Researcher: The target is a Dabb family protein from Micrococcaceae, possibly a single domain of it.

Target sequence: MGETRFVRHIALFRWKEGARPDPDKVARELAAIAEGTNALHFEAGPALGLGHPTYDFAVVADFATAEDYLAYREEPNHRSYVNDVLRPAAADVAAMQIASQVSGDSRDV

Starting minibinder sequence: PDFAGLSPGELEAYQRREIRELIREYRARVPRLRRQMAADLRALLDSGELDPEEAEDILYDYANRLRSATSEFMIDTGWVAPGGDYNLGV

Structure prediction before any mutation:
Amino acid sequence: MGETRFVRHIALFRWKEGARPDPDKVARELAAIAEGTNALHFEAGPALGLGHPTYDFAVVADFATAEDYLAYREEPNHRSYVNDVLRPAAADVAAMQIASQVSGDSRDV
Amino acid sequence: PDFAGLSPGELEAYQRREIRELIREYRARVPRLRRQMAADLRALLDSGELDPEEAEDILYDYANRLRSATSEFMIDTGWVAPGGDYNLGV
Repeated sequence: MGETRFVRHIALFRWKEGARPDPDKVARELAAIAEGTNALHFEAGPALGLGHPTYDFAVVADFATAEDYLAYREEPNHRSYVNDVLRPAAADVAAMQIASQVSGDSRDV
Repeated sequence: PDFAGLSPGELEAYQRREIRELIREYRARVPRLRRQMAADLRALLDSGELDPEEAEDILYDYANRLRSATSEFMIDTGWVAPGGDYNLGV
């Protein structure tokens, strides 16, 4: 059995002082936007506060190809949400994409 | 920002003014944060108890604030700059 390969997008946000969005609302709205894309999986949520977290909120999303990730990034509802909600609130952003690493399918059972 | 009703010359003047203000704010903010960090660490040393965890908390807090100062400056200038549609890469 070969490894399943996908693109994993990771984005981390630190919010401006006094401009923190409601993390549950942001997670729900981003998830709803992701449903209109080719994302295989989407998760988002606030930091648990363990240790000394640099960031306040994270997005993790999986795609079958880099092309699917790039389409997600440019999807109109996603672009509007980023520009209208996330950008005004963000003090810092870090993002990267990695090749997927998936152990066998036993976890699905 | 709202660009409605601005001529091309008025828009350019607005963008130049906003960017100059952002540069001025950034130039003041970073040195202020560094001075505040040094003062907090010095106060910890003067207390007579250099607890490594307290020192680490101070360093992480200021590292985050310094990173935010630079990132906020980049985000804000990218938004107001000519042709600005700053995509956060997210």

Modeller: All structures and binding effects here are computational predictions, not experimental measurements.

Researcher: Estimate whether E72D, in the binder's second helix, improves, impairs or maintains binding.

Modeller: The starting design has no reliable pose, so I cannot say what E72 touches. The mutation likely impairs binding. Aspartate keeps the charge on a shorter side chain, but this mutant cannot be placed reliably either. The start remains the parent sequence, the best design so far.

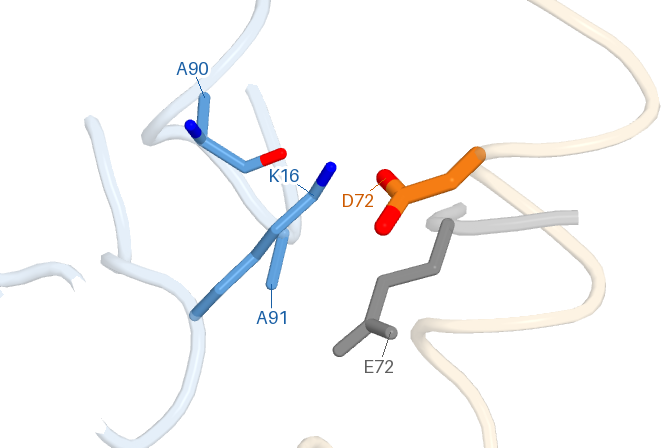
Binder E72D with target K16, A90 and A91, showing the old side chain in gray, the new one in orange and target residues in blue. Dashes in these pictures mark polar contacts in a single prediction; the description keeps to bonds found in a majority of the models.

Researcher: Does the binder attach better after R67V, in the same helix?

Modeller: R67 has no known partner, and the mutant is predicted to attach less well. Valine removes a positive charge and suits helices less than arginine does, but without a dependable pose either explanation is conjecture.

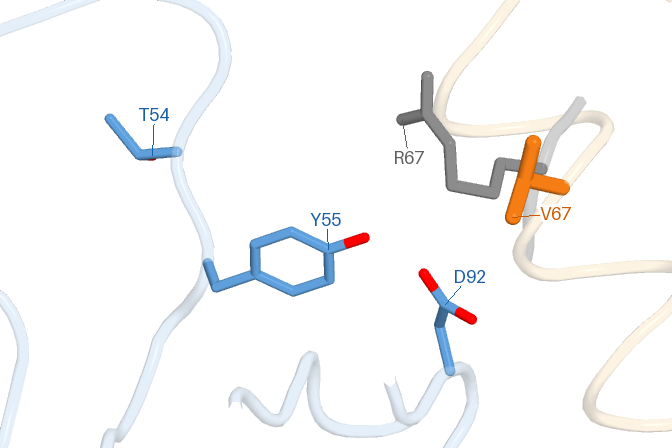
Binder R67V with target T54, Y55 and D92.

Researcher: Would R67Y/E72W/L88V help or hurt? It puts two aromatics on the second helix and shortens a side chain in the tail loop.

Modeller: None of the old residues has contacts I can trust. The combination is expected to hurt. The pose stays uncertain, and the three effects cannot be separated.

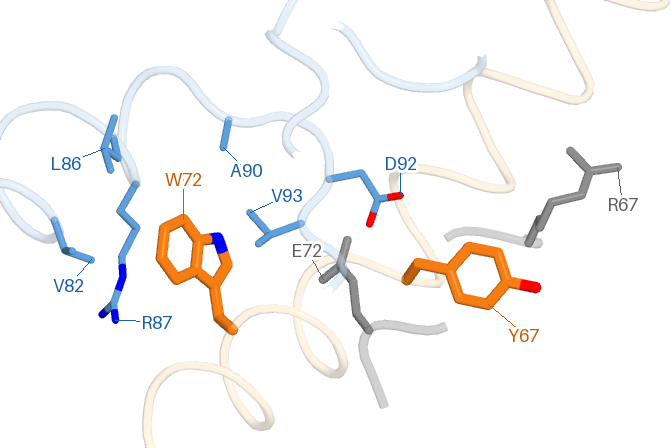
Binder E72W and R67Y with target V82, L86, R87, A90, D92 and V93, the old binder laid onto the new pose.

Researcher: Does I75V, also in the second helix, hurt binding?

Modeller: The partners of I75 are unknown, but yes, it is predicted to hurt. Valine offers one carbon less for hydrophobic packing, although the mutant gives no firm pose in which to check that explanation.

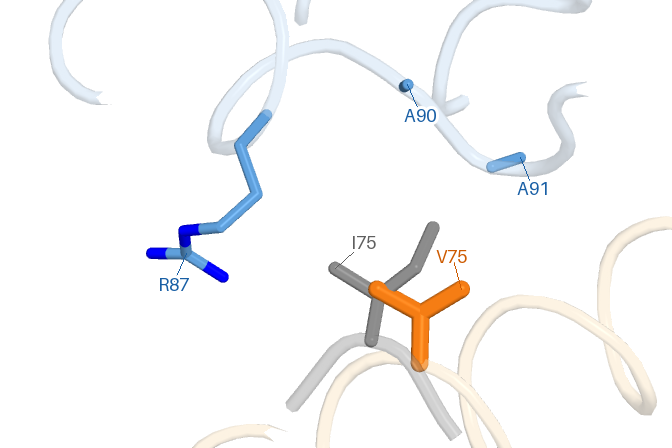
Binder I75V with target R87, A90 and A91.

Researcher: What is your estimate for D57N/E72K/L88F?

Modeller: With no contacts established for these helix and tail residues, I have only the overall result: it likely impairs binding. Removing one negative charge, reversing another and adding an aromatic ring still leaves the binder without a settled position.

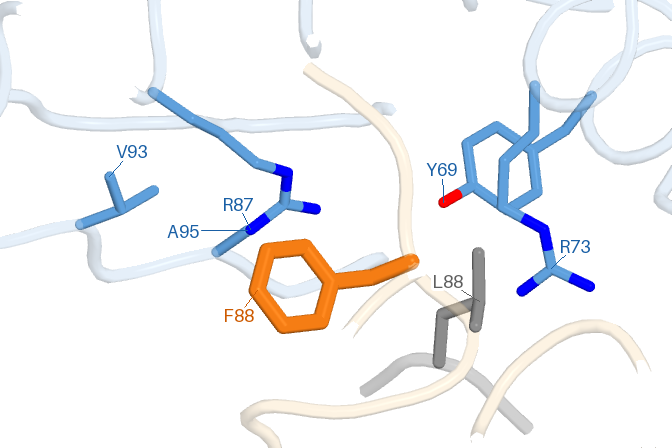
Binder L88F with target Y69, R73, R87, V93 and A95, the old binder laid onto the new pose.

Researcher: Does P1V/R27E attach better? Those sit at the binder's N-terminus and in its first helix.

Modeller: Neither has a known contact, and the prediction is that it attaches less well. The pose remains unresolved, so contacts cannot explain why. The parent sequence is still the starting one.

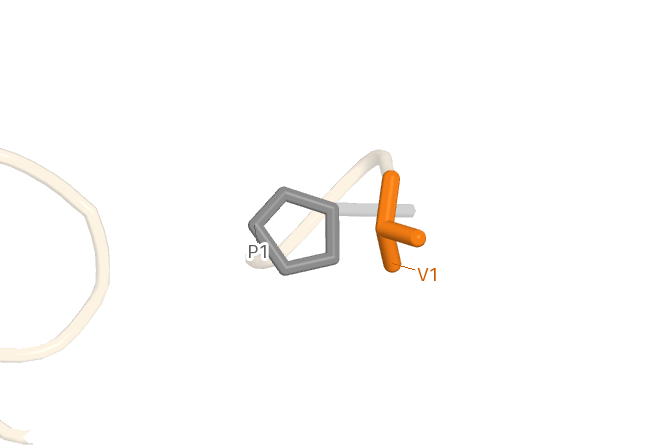
Binder P1V, with no target residue close enough to draw.

Researcher: Would A81L/N87D help or hurt? A81 is late in the second helix and N87 is in the tail, both without established contacts.

Modeller: It is predicted to help, and it becomes the parent sequence. A credible pose now appears, with binder D87 forming a salt bridge to target R73, while L81 makes no lasting contact. An acid plausibly suits this arginine-rich part of the target, though the two mutations arrive together and L81 could contribute indirectly.

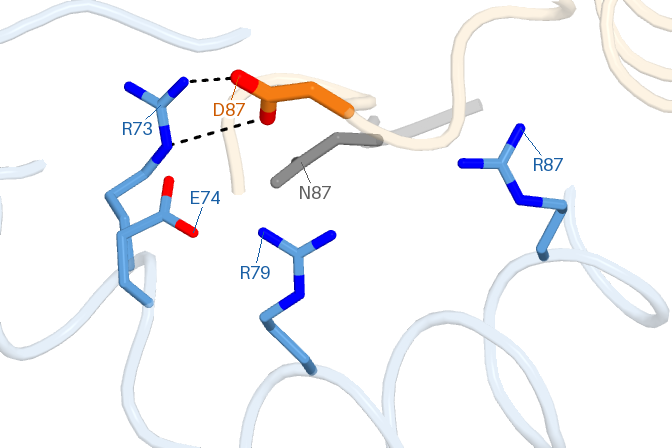
Binder N87D with target R73, E74, R79 and R87.

Researcher: In that parent sequence, binder E56 in the second helix grazes target H52, and D87 has its salt bridge. Does E56D/D87T hurt?

Modeller: Yes, predicted binding falls sharply, and the pose becomes unreliable. Threonine cannot supply the charge that pairs with target R73. That seems a likelier cause than shortening a residue with so slight a contact, but neither change is isolated.

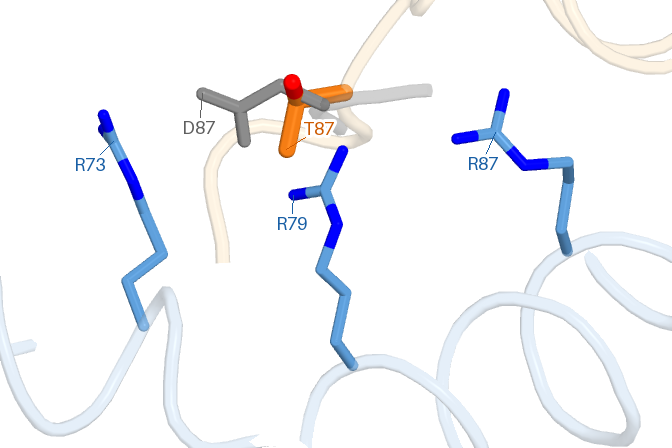
Binder D87T with target R73, R79 and R87.

Researcher: Along the second helix, S68 hydrogen-bonds to target R14. E72 rests against target K16 and A91, with a backbone-to-backbone hydrogen bond to A91. How do you estimate S68D/E72L?

Modeller: It likely impairs binding severely, and no trustworthy pose survives. An aspartate near an arginine sounds attractive, but it may not fit where the smaller serine does. Leucine also removes an acid beside a lysine. Either could be responsible.

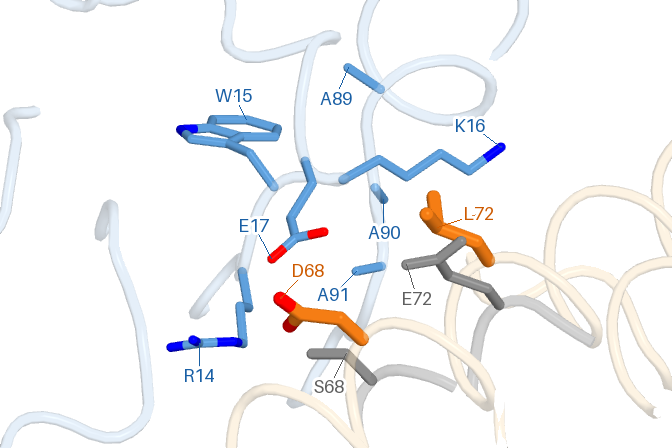
Binder S68D and E72L with target R14, W15, K16, E17, A89, A90 and A91, the mutant laid onto the earlier design's pose.

Researcher: E49 is in a binder loop and has no persistent target contact. Does E49D attach better?

Modeller: No, it is predicted to attach about as before. D49 makes no persistent contact either, as one might expect for a conservative change outside the interface. The parent sequence keeps E49.

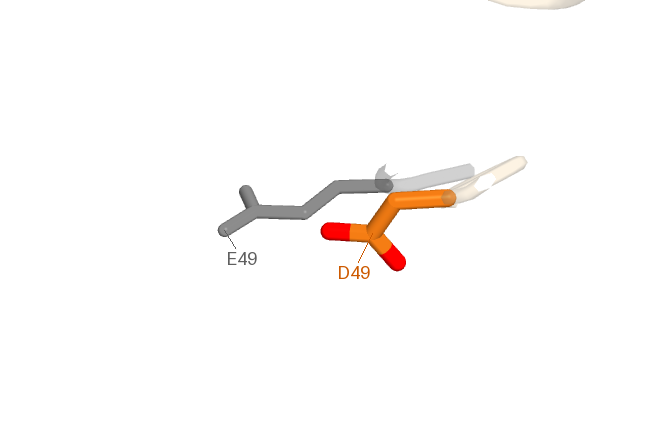
Binder E49D, with no target residue close enough to draw.

Researcher: Would A13S/M74R/W79Y help or hurt? A13 in the first helix and M74 in the second have no regular target partner, while W79, also in the second, lies against target N83 and R87.

Modeller: It is expected to hurt, and the pose becomes uncertain. Tyrosine offers a smaller surface than tryptophan for an arginine to lie on, which may matter. The other two mutations could also disturb the binder's own fold.

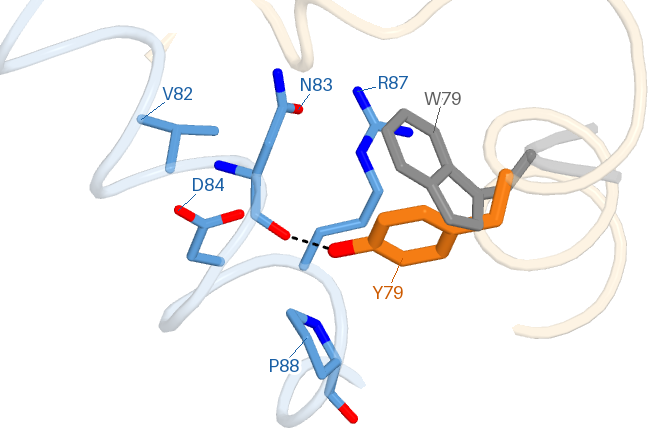
Binder W79Y with target V82, N83, D84, R87 and P88.

Researcher: Does Y60H/N64L/E72Q hurt? On the second helix, Y60 presses against target H52. N64 lies along target R14 and hydrogen-bonds to the backbone of target P53, and E72 meets target K16 and A91.

Modeller: Yes, the predicted loss is large, and the binder can no longer be placed with confidence. The mutant shrinks an aromatic ring, removes a hydrogen-bonding amide and neutralizes an acid. Weakening three points along one helix face could explain it, but I cannot divide the blame.

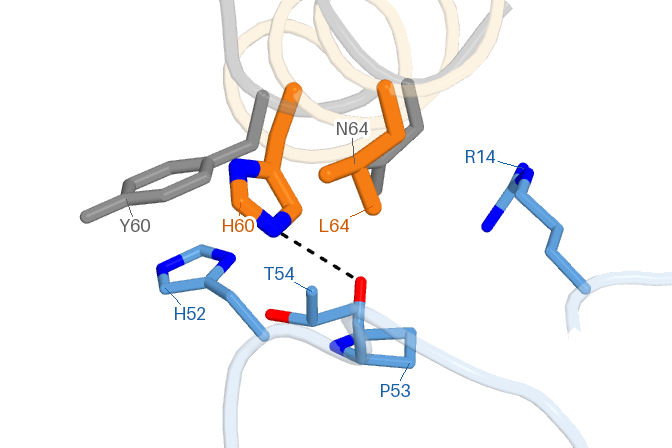
Binder N64L and Y60H with target R14, H52, P53 and T54.

Researcher: Estimate the effect of S71V/E72H/L88Y. Binder S71 sits against target D92 and hydrogen-bonds to it, E72 has the contacts just described, and L88 in the tail leans on target R87.

Modeller: It likely impairs binding greatly, again leaving no dependable pose. Valine has no hydroxyl to offer target D92, histidine lacks glutamate's negative charge, and tyrosine may be too bulky for leucine's place. All three are possible causes.

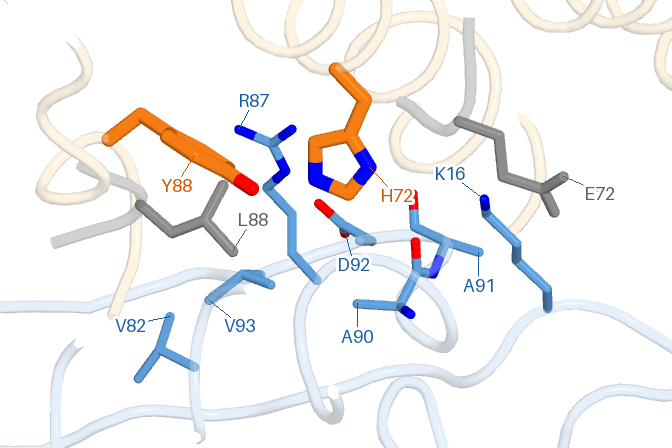
Binder L88Y and E72H with target K16, V82, R87, A90, A91, D92 and V93.

Researcher: Binder P82, at the end of the second helix, has no sustained contact with the target. Does P82H attach better?

Modeller: Yes, it is predicted to attach far better, and it becomes the parent sequence. H82 has no sustained contact either, but the interface shifts. Binder I75 now packs against target R87 and V93, and N64 gains a backbone hydrogen bond with target R14. Binder E72 and V90 lose their backbone hydrogen bonds with target A91 and H78, respectively, and binder D76 loses a salt bridge to target K16.

Since this is a single mutation, the gain is its own. Proline restricts the backbone, so replacing it may let the helix end and tail settle more favorably.

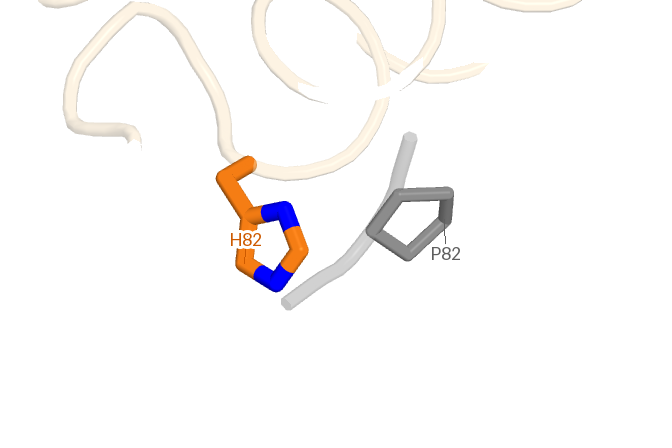
Binder P82H, the old binder laid onto the new pose, with no target residue close enough to draw.

Researcher: Would E56R/N64S/E72Y help or hurt? Binder E56 now packs against target H52, N64 contacts target R14 and P53, and E72 rests on target K16 and A91.

Modeller: It is predicted to hurt. R56 keeps the packing and adds a hydrogen bond to target H52, and binder V90 regains its bond to target H78. However, S64 keeps only the backbone bond with target R14, losing the packing there and the bond to P53. Y72 touches target K16 but not A91, and binder D87 loses a salt bridge that the parent sequence makes to target R79. The losses seem to outweigh the added hydrogen bonds.

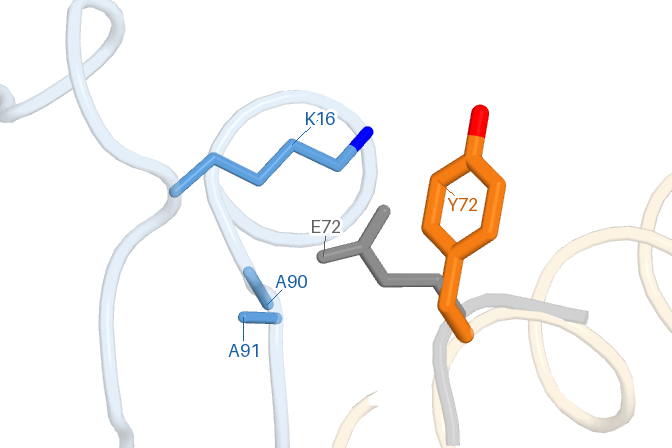
Binder E72Y with target K16, A90 and A91.

Researcher: Does E49D/L66F/R67K hurt? Neither E49 in the loop nor L66 in the second helix holds a target contact. Binder R67 lies against target D92, close to the positive charge of target R14.

Modeller: No, it is predicted to help, and all three mutations enter the parent sequence. K67 stays against target D92 and forms a salt bridge to it, without the close approach to R14. Binder V90 also recovers its backbone hydrogen bond to target H78, while D49 and F66 stay out of the interface. Lysine probably places the charge better, and E49D alone made little difference earlier, but a contribution from F66 cannot be excluded.

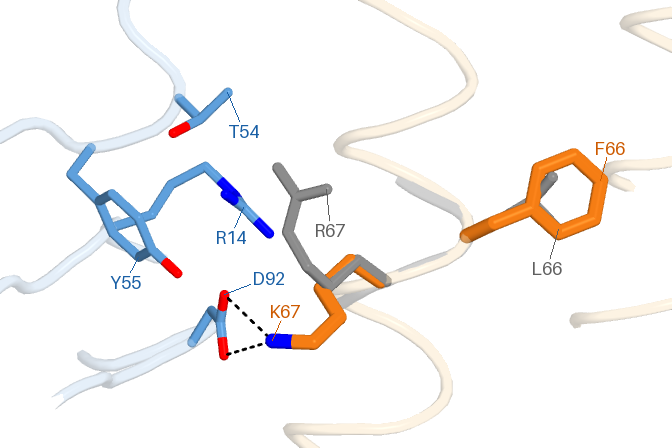
Binder R67K and L66F with target R14, T54, Y55 and D92.

Researcher: What do you estimate for Y86L/L88V/G89A in the tail? Y86 has a backbone hydrogen bond with target N83, L88 packs against target V82 and R87, and G89 brushes target H9, Y69, R73, A95 and Q97.

Modeller: It likely impairs binding badly. L86 keeps the backbone bond and picks up packing on target V82 and R87, but V88 only skims target R73, and A89 holds no contact. Binder V90 loses its packing on target A11 and its bond to H78. Farther away, binder D57 gains packing and a hydrogen bond at target H52, while K67 moves near the like charge of target R14. The tail appears to be unseated, perhaps because it needs leucine's reach or glycine's flexibility.

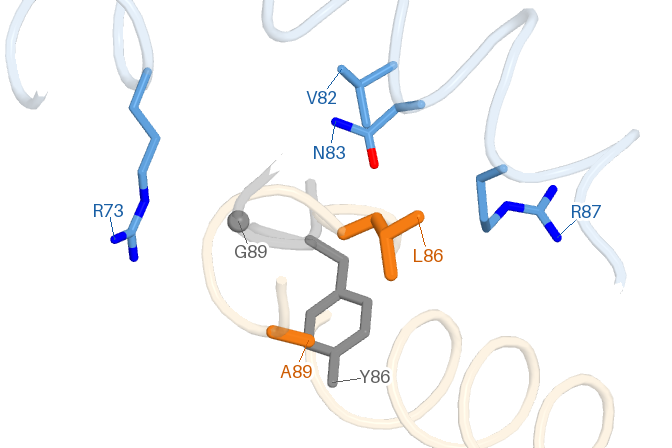
Binder Y86L and G89A with target R73, V82, N83 and R87.

Researcher: Does D57E/D85L/Y86Q attach better? D57 in the second helix has no stable partner. In the tail, D85 forms a salt bridge with target R79, and Y86 has its backbone bond with target N83.

Modeller: No, it is predicted to attach less well. E57 only grazes target H52, L85 loses the salt bridge, and Q86 just brushes target N83 and R87. Binder D76 also loses a salt bridge to target R87, while binder D87 and L88 stop packing on target R79 and V82, respectively. Removing an acid from beside these arginines may loosen the whole tail, though Q86 could do so too.

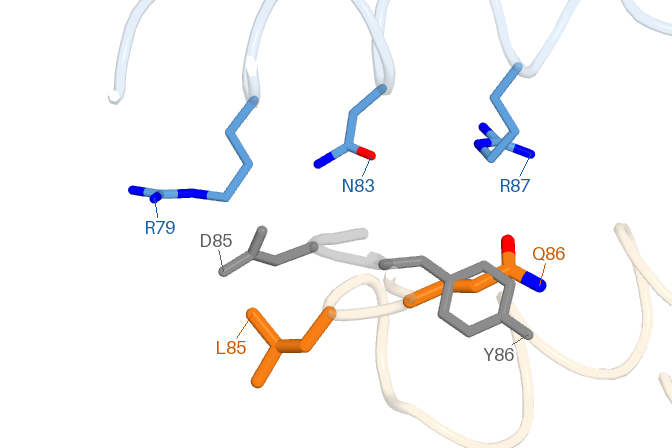
Binder Y86Q and D85L with target R79, N83 and R87.

Researcher: Would Y60A/L88T help or hurt? Binder Y60 packs against target H52, and L88 against target V82 and R87.

Modeller: It is expected to hurt a great deal. A60 and T88 retain only glancing contacts, with target H52 and V82 respectively, and binder V90 loses its hydrogen bond to target H78. Both side chains are smaller, so the likely cause is lost packing at two separate parts of the interface.

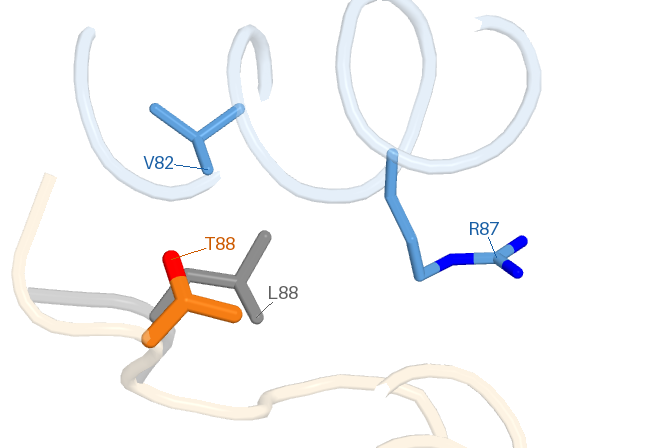
Binder L88T with target V82 and R87.

Researcher: Which design is best overall?

Modeller: The one carrying E49D/L66F/R67K/A81L/P82H/N87D. It has a confidently modelled interface and is predicted to bind far better than the start.

Its sequence is: PDFAGLSPGELEAYQRREIRELIREYRARVPRLRRQMAADLRALLDSGDLDPEEAEDILYDYANRFKSATSEFMIDTGWVLHGGDYDLGV

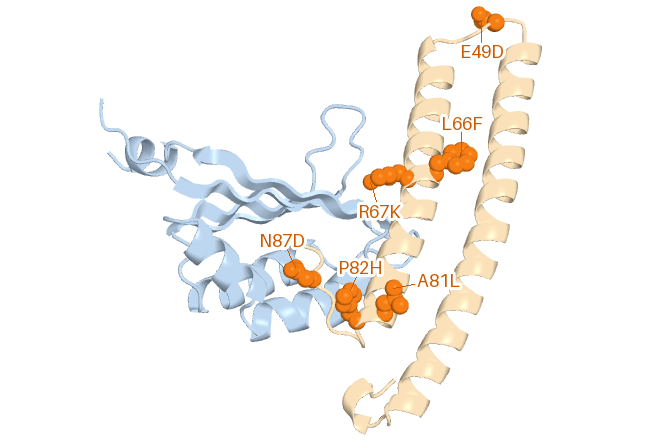
The final complex, with the target in pale blue, the binder in pale orange and side chains that differ from the start as orange spheres.

Researcher: What does this target want from a binder?

Modeller: The predictions favor a helix face followed by a closely fitted tail. On the binder's helix, they favor E56 and an aromatic Y60 against target H52, with the small polar N64 and S68 hydrogen-bonding to target R14. Target D92 takes a salt bridge from K67 and a hydrogen bond from S71. Farther along, E72 rests on target K16 and A91, and hydrophobic I75 on target R87 and V93. Target R87 also pairs with the acidic D76 and lies against the broad ring of W79.

In the binder's tail, the predictions favor acids at 85 and 87, facing target R79 and R73. Y86 makes a backbone bond with target N83, and leucine at 88 covers target V82 and R87. Flexible G89 leads to V90, which packs against target A11, F13, V82 and V93 and makes backbone bonds with H9 and H78.

They disfavor proline at binder position 82, neutralizing the tail's acids, shrinking Y60, I75 or L88, and every replacement tried for E72. Most of that evidence comes from combined mutations, so it says more about the pattern than about any single residue.